# Swapping antibody residues against a Vibrio DUF3024 protein

The target is a DUF3024 domain-containing protein from Vibrio.

Target sequence: MSVVNLILHQLEKAAELACHRRNQNLPFEVGTANYAVVEQGVVFMQNHYKMDSNHSDYSSVVAKITYTEHPLYWSLWLRQETQGTETWIPYEYLSGSRTLKEVIEVVVMDPHNSIWFQK

Starting antibody Fv, each chain numbered sequentially: VH: QVQLQESGPGLVKPSETLSVTCTVSGGSISSGNYYWGWIRQPPGKGLEWIGSIQNRGFKFYNPSLKSRVTISVDTSKNQFSLKLSSVTAADTAVYYCARNQGPPRSRGGPRSPLYFLHWGQGTLVTVSS VL: DIQMTQSPSTLSASVGDSVTITCRASQSISSYLAWYQQKPGKAPKLLIYKASNLQSGVPSRFSGSGSGTEFTLTISSLQPDDFATYYCQQEYYLYWTFGQGTKLEIK

Every structure and binding outcome here comes from prediction rather than experiment.

## Round 1: light Y92H

Problem: Light Y92, in CDR-L3, rests against target L8, H9, E12 and V37. What does Y92H do?

Solution: The variant ranks far lower in the prediction, with no reliable binding pose. Histidine may be too small and polar for this partly hydrophobic patch.

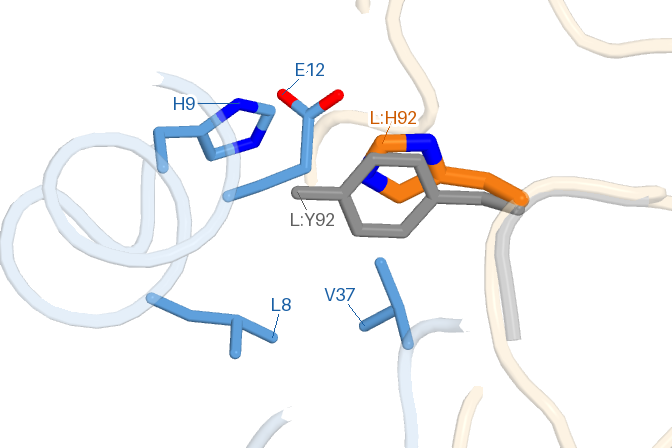
Light Y92H, overlaid on the earlier pose near target L8, H9, E12 and V37, with the old side chain gray, the new one orange and the target blue. Dashes in these pictures mark polar contacts in a single prediction; the text follows the consensus of the predictions, so the two can differ.

## Round 2: heavy G57A + P110Y

Problem: Heavy G57, in CDR-H2, grazes target R79 and E86. Heavy P110, in CDR-H3, lies against target E16, C19, H20 and Y35. How does G57A + P110Y fare?

Solution: Predicted affinity increases, making this the current lead. Heavy Y110 keeps proline's contacts, including a backbone hydrogen bond with target Y35, and adds a bond to target H20. Heavy A57 still only grazes the surface. Tyrosine is the likelier contributor, though neither swap is tested alone.

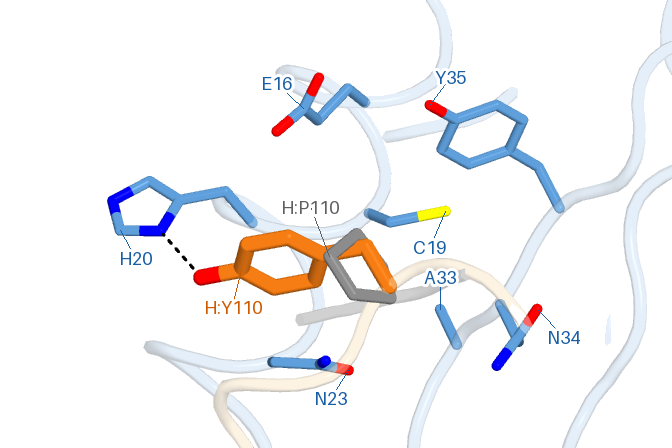
Heavy P110Y near target E16, C19, H20 and Y35.

## Round 3: heavy N33L + light Y92K

Problem: Heavy N33, in CDR-H1, touches target N47, Y58 and S59, hydrogen-bonding to the last one's backbone. Light Y92 covers its patch and bonds to target H9. What follows from N33L + Y92K?

Solution: The pair comes out far behind in the prediction, without a trustworthy pose. Losing either the amide or the aromatic ring could be responsible.

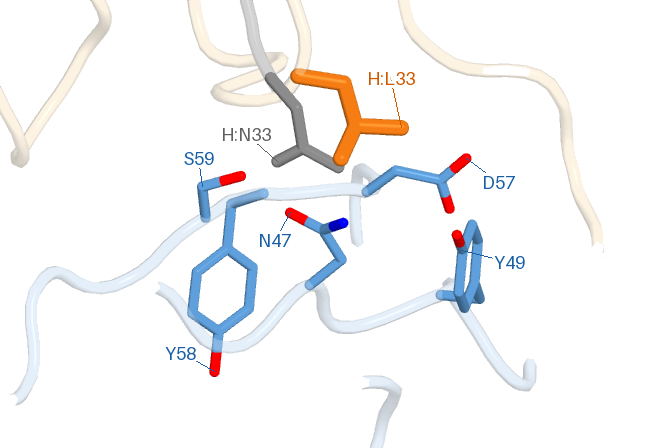
Heavy N33L near target N47, Y58 and S59.

## Round 4: heavy R111K

Problem: Heavy R111, in CDR-H3, forms a salt bridge with target E12 and leans on target Y35. Does R111K change anything?

Solution: It is predicted to bind more tightly and becomes the current lead. The salt bridge disappears, and lysine lies against target Y35 and V37. Its slimmer chain may fit this strand better, though contacts also shift elsewhere.

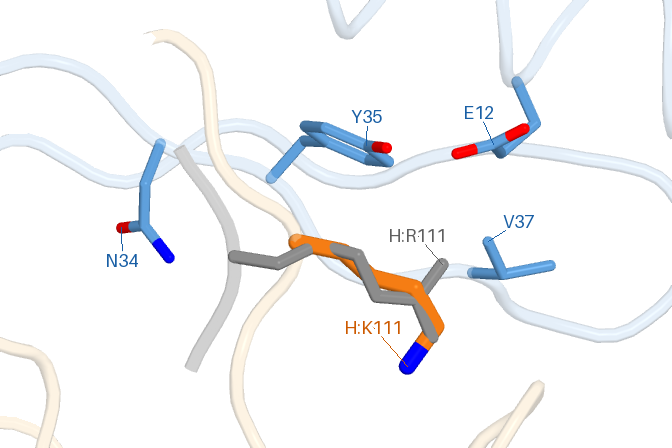
Heavy R111K among target E12, Y35 and V37.

## Round 5: light S28Y

Problem: Light S28, in CDR-L1, touches target H9, and its backbone hydrogen-bonds to target N5 and H9. What is the effect of S28Y?

Solution: Predicted binding is weaker. Tyrosine contacts target V4 and H9, but both backbone bonds vanish, as does light Y92's bond to target H9. The bulky ring may nudge the loop off the helix.

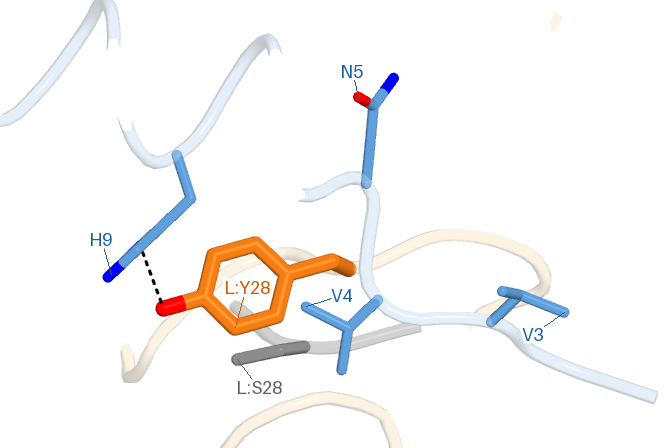
Light S28Y beside target V4, N5 and H9.

## Round 6: heavy R105V

Problem: Heavy R105, in CDR-H3, lies against target F28, Y49 and N54 and hydrogen-bonds to the backbone of target K50 and S53. How does R105V compare?

Solution: It ranks lower in the prediction. Valine keeps the same packing partners but cannot make those bonds, suggesting that arginine's polar tip matters.

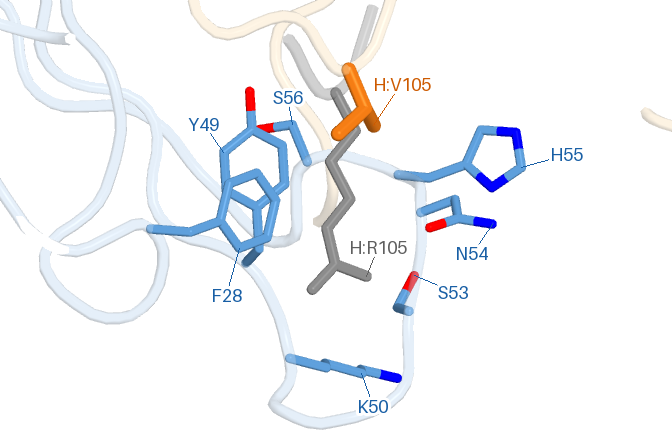
Heavy R105V near target F28, Y49, K50, S53 and N54.

## Round 7: heavy K111R + S112A

Problem: Heavy K111 rests on target Y35 and V37, while neighboring heavy S112 hydrogen-bonds to target N34 and the Y35 backbone. Where does K111R + S112A land?

Solution: Far behind in the prediction, with no dependable pose. K111R alone would simply restore the round 2 design, which does dock, so the missing serine hydroxyl is the likely extra cost.

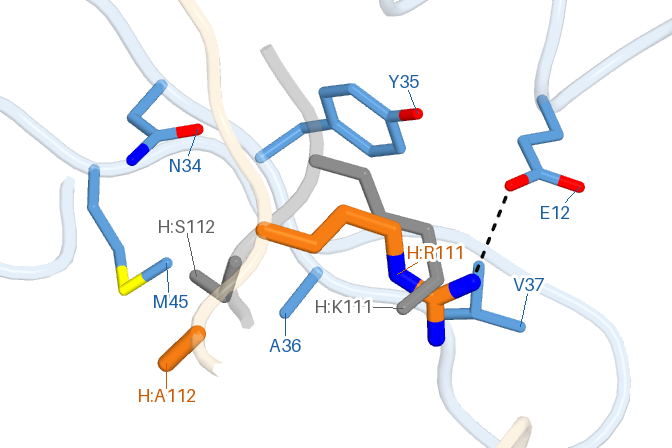
Heavy K111R + S112A near target N34, Y35 and V37.

## Round 8: heavy G109R + K111R

Problem: Heavy G109, in CDR-H3, skims target E16, C19, H20 and Y35, and heavy K111 touches target Y35 and V37. What happens with G109R + K111R?

Solution: Predicted binding is far weaker, and no convincing pose emerges. This is the round 2 design plus G109R, which suggests the loop needs glycine's small size or flexibility.

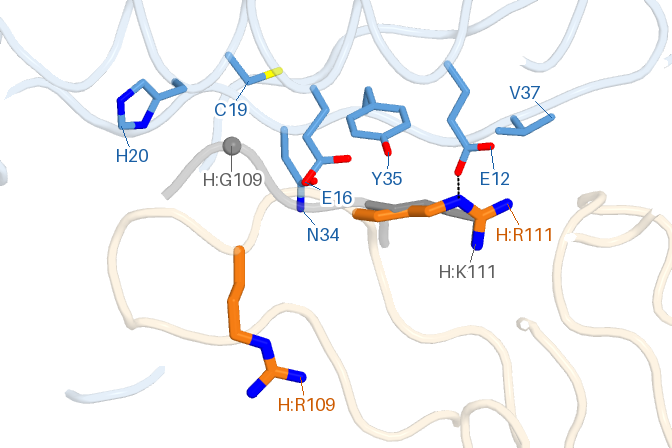
Heavy G109R + K111R near target E16, H20, Y35 and V37.

## Round 9: heavy N33V + light S28T

Problem: Heavy N33 now hydrogen-bonds to target N34, N47 and S56, and light S28 to target N5 and H9. What does N33V + S28T bring?

Solution: Predicted affinity decreases. Valine settles against target D57 and Y58, and threonine against target N5. Both positions lose their hydrogen bonds, so either could explain the decline.

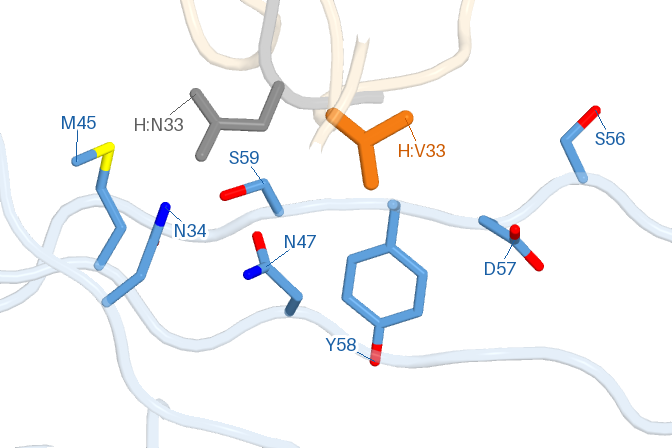
Heavy N33V near target N34, N47, D57 and Y58.

## Round 10: heavy F60Y + G108T

Problem: Heavy F60, in CDR-H2, touches target V38. The backbone of heavy G108, in CDR-H3, hydrogen-bonds to target N23. How does F60Y + G108T perform?

Solution: The pair comes out ahead in the prediction and is carried forward. Threonine keeps the backbone bond, while tyrosine only brushes target V38. These contacts do not explain the gain.

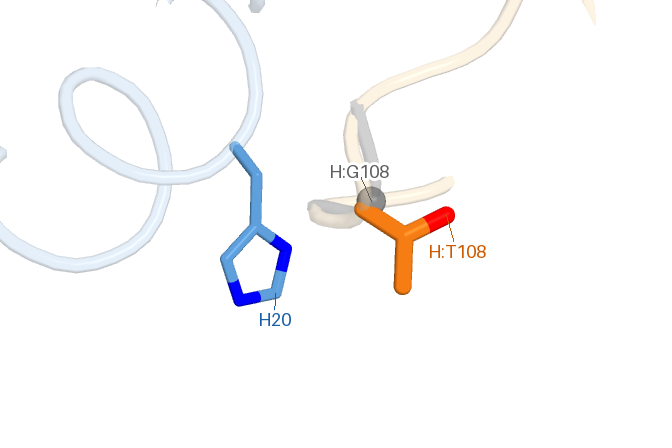
Heavy G108T beside target H20.

## Round 11: heavy Q54F

Problem: Heavy Q54, in CDR-H2, makes only glancing contact with target M45 and V61. What comes of Q54F?

Solution: Predicted binding is stronger, giving a new current lead. Phenylalanine packs against both residues, probably covering their hydrophobic surface better than a polar amide can. Nearby, heavy S31 gains a backbone bond with target S59.

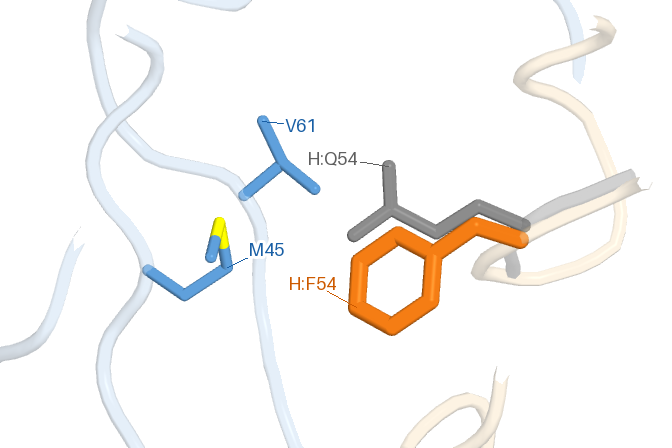
Heavy Q54F beside target M45 and V61.

## Round 12: heavy P103V

Problem: Heavy P103, in CDR-H3, sits against target N47. How does the design respond to P103V?

Solution: It is predicted to bind much more weakly. Valine touches target N34 and makes a backbone bond to target Y49, but heavy R107 and T108 lose contacts with target Q24 and H20. Proline's rigidity may hold this long loop in shape.

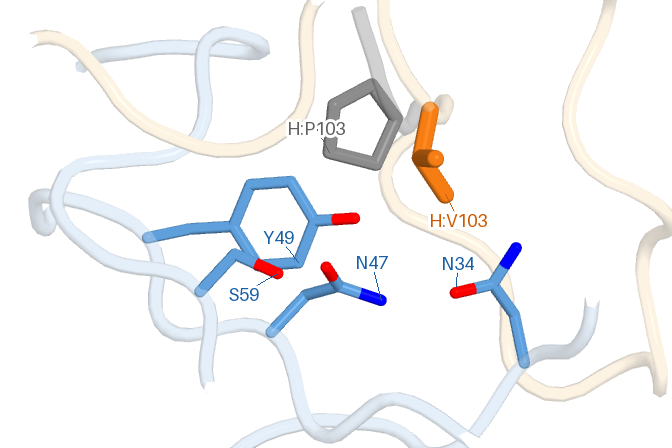
Heavy P103V near target N34, N47 and Y49.

## Round 13: heavy F58P + light Y95L

Problem: Heavy F58, in CDR-H2, nestles among target V61, R79, E86 and W88. Light Y95, in CDR-L3, lies on target E39. What does F58P + Y95L do?

Solution: The variant ranks far lower in the prediction, and its pose moves. Proline retains only target V61, and leucine scarcely reaches target E39. Losing either ring's broad surface could account for this.

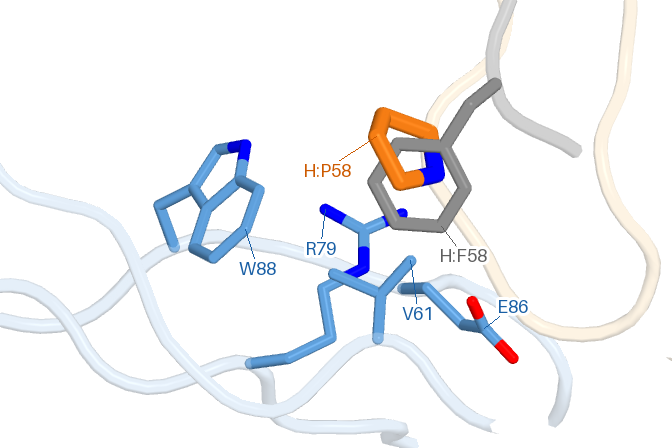
Heavy F58P near target V61, R79, E86 and W88.

## Round 14: light S28T + Y93E

Problem: The backbone of light S28 bonds to target H9, and light Y93, in CDR-L3, rests on target V37. How does S28T + Y93E compare?

Solution: Predicted affinity decreases sharply as the antibody shifts position. Threonine makes no lasting contact, and glutamate only brushes target N5. A charge probably suits target V37 poorly, but S28T may share the blame.

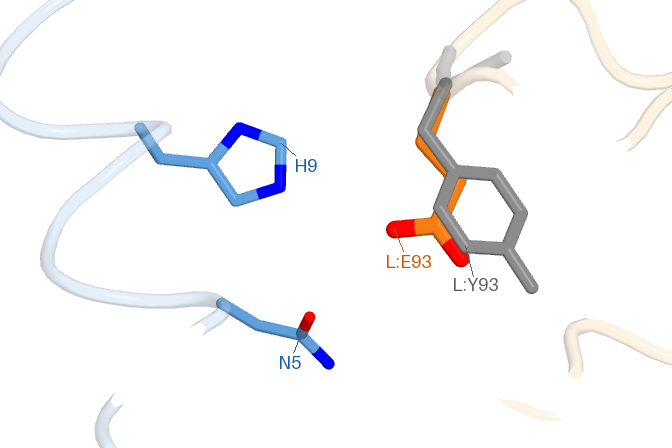
Light Y93E near target N5 and H9, with the old binder overlaid on the new pose.

## Round 15: light I29V + Y92F

Problem: Light I29, in CDR-L1, grazes target H9. Light Y92 contacts target L8, H9, E12 and V37, hydrogen-bonding to H9. What is the result of I29V + Y92F?

Solution: Predicted binding is about the same, so the current lead stays. Valine still grazes target H9, and phenylalanine keeps all the packing without the hydrogen bond. Alongside round 1, this suggests the hydrophobic ring matters more than its hydroxyl.

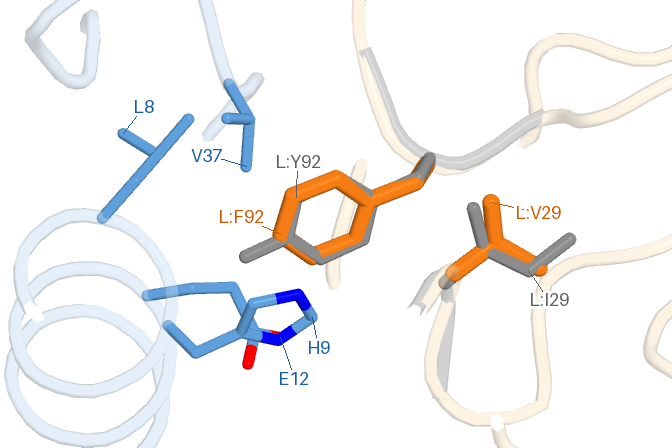
Light I29V + Y92F near target L8, H9, E12 and V37.

## What this target wants

The best design, from round 11, carries heavy Q54F + G57A + F60Y + G108T + P110Y + R111K and ranks far higher than the start in the prediction.

Final sequence: VH: QVQLQESGPGLVKPSETLSVTCTVSGGSISSGNYYWGWIRQPPGKGLEWIGSIFNRAFKYYNPSLKSRVTISVDTSKNQFSLKLSSVTAADTAVYYCARNQGPPRSRTGYKSPLYFLHWGQGTLVTVSS VL: DIQMTQSPSTLSASVGDSVTITCRASQSISSYLAWYQQKPGKAPKLLIYKASNLQSGVPSRFSGSGSGTEFTLTISSLQPDDFATYYCQQEYYLYWTFGQGTKLEIK

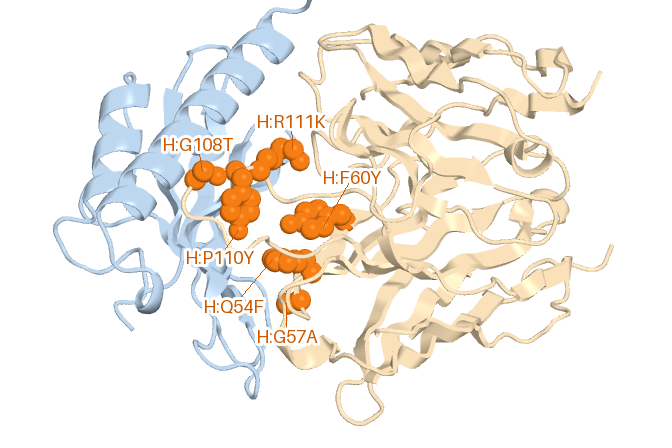
The final complex, with the target pale blue, the binder pale orange and changed side chains as orange spheres.

The predictions favor aromatic rings on the target's hydrophobic patches: heavy F54 on target M45 and V61, and tyrosine or phenylalanine at light 92 on target L8 and V37. Paired swaps also support keeping heavy F58 by target W88, light Y93 and light Y95.

In CDR-H3, they favor rigid P103, hydrogen-bonding R105, small G109, lysine over arginine at 111, and S112 bonding to target N34 and Y35. Heavy Y110, introduced in a pair, keeps its backbone bond with target Y35, and its side chain ends up by target N34 and N47.

The predictions argue against histidine at light 92, bulk at light 28 or heavy 109, and valine at heavy 103 or 105. More tentatively, they disfavor hydrophobic replacements for heavy N33 and a charge at light 92 or 93.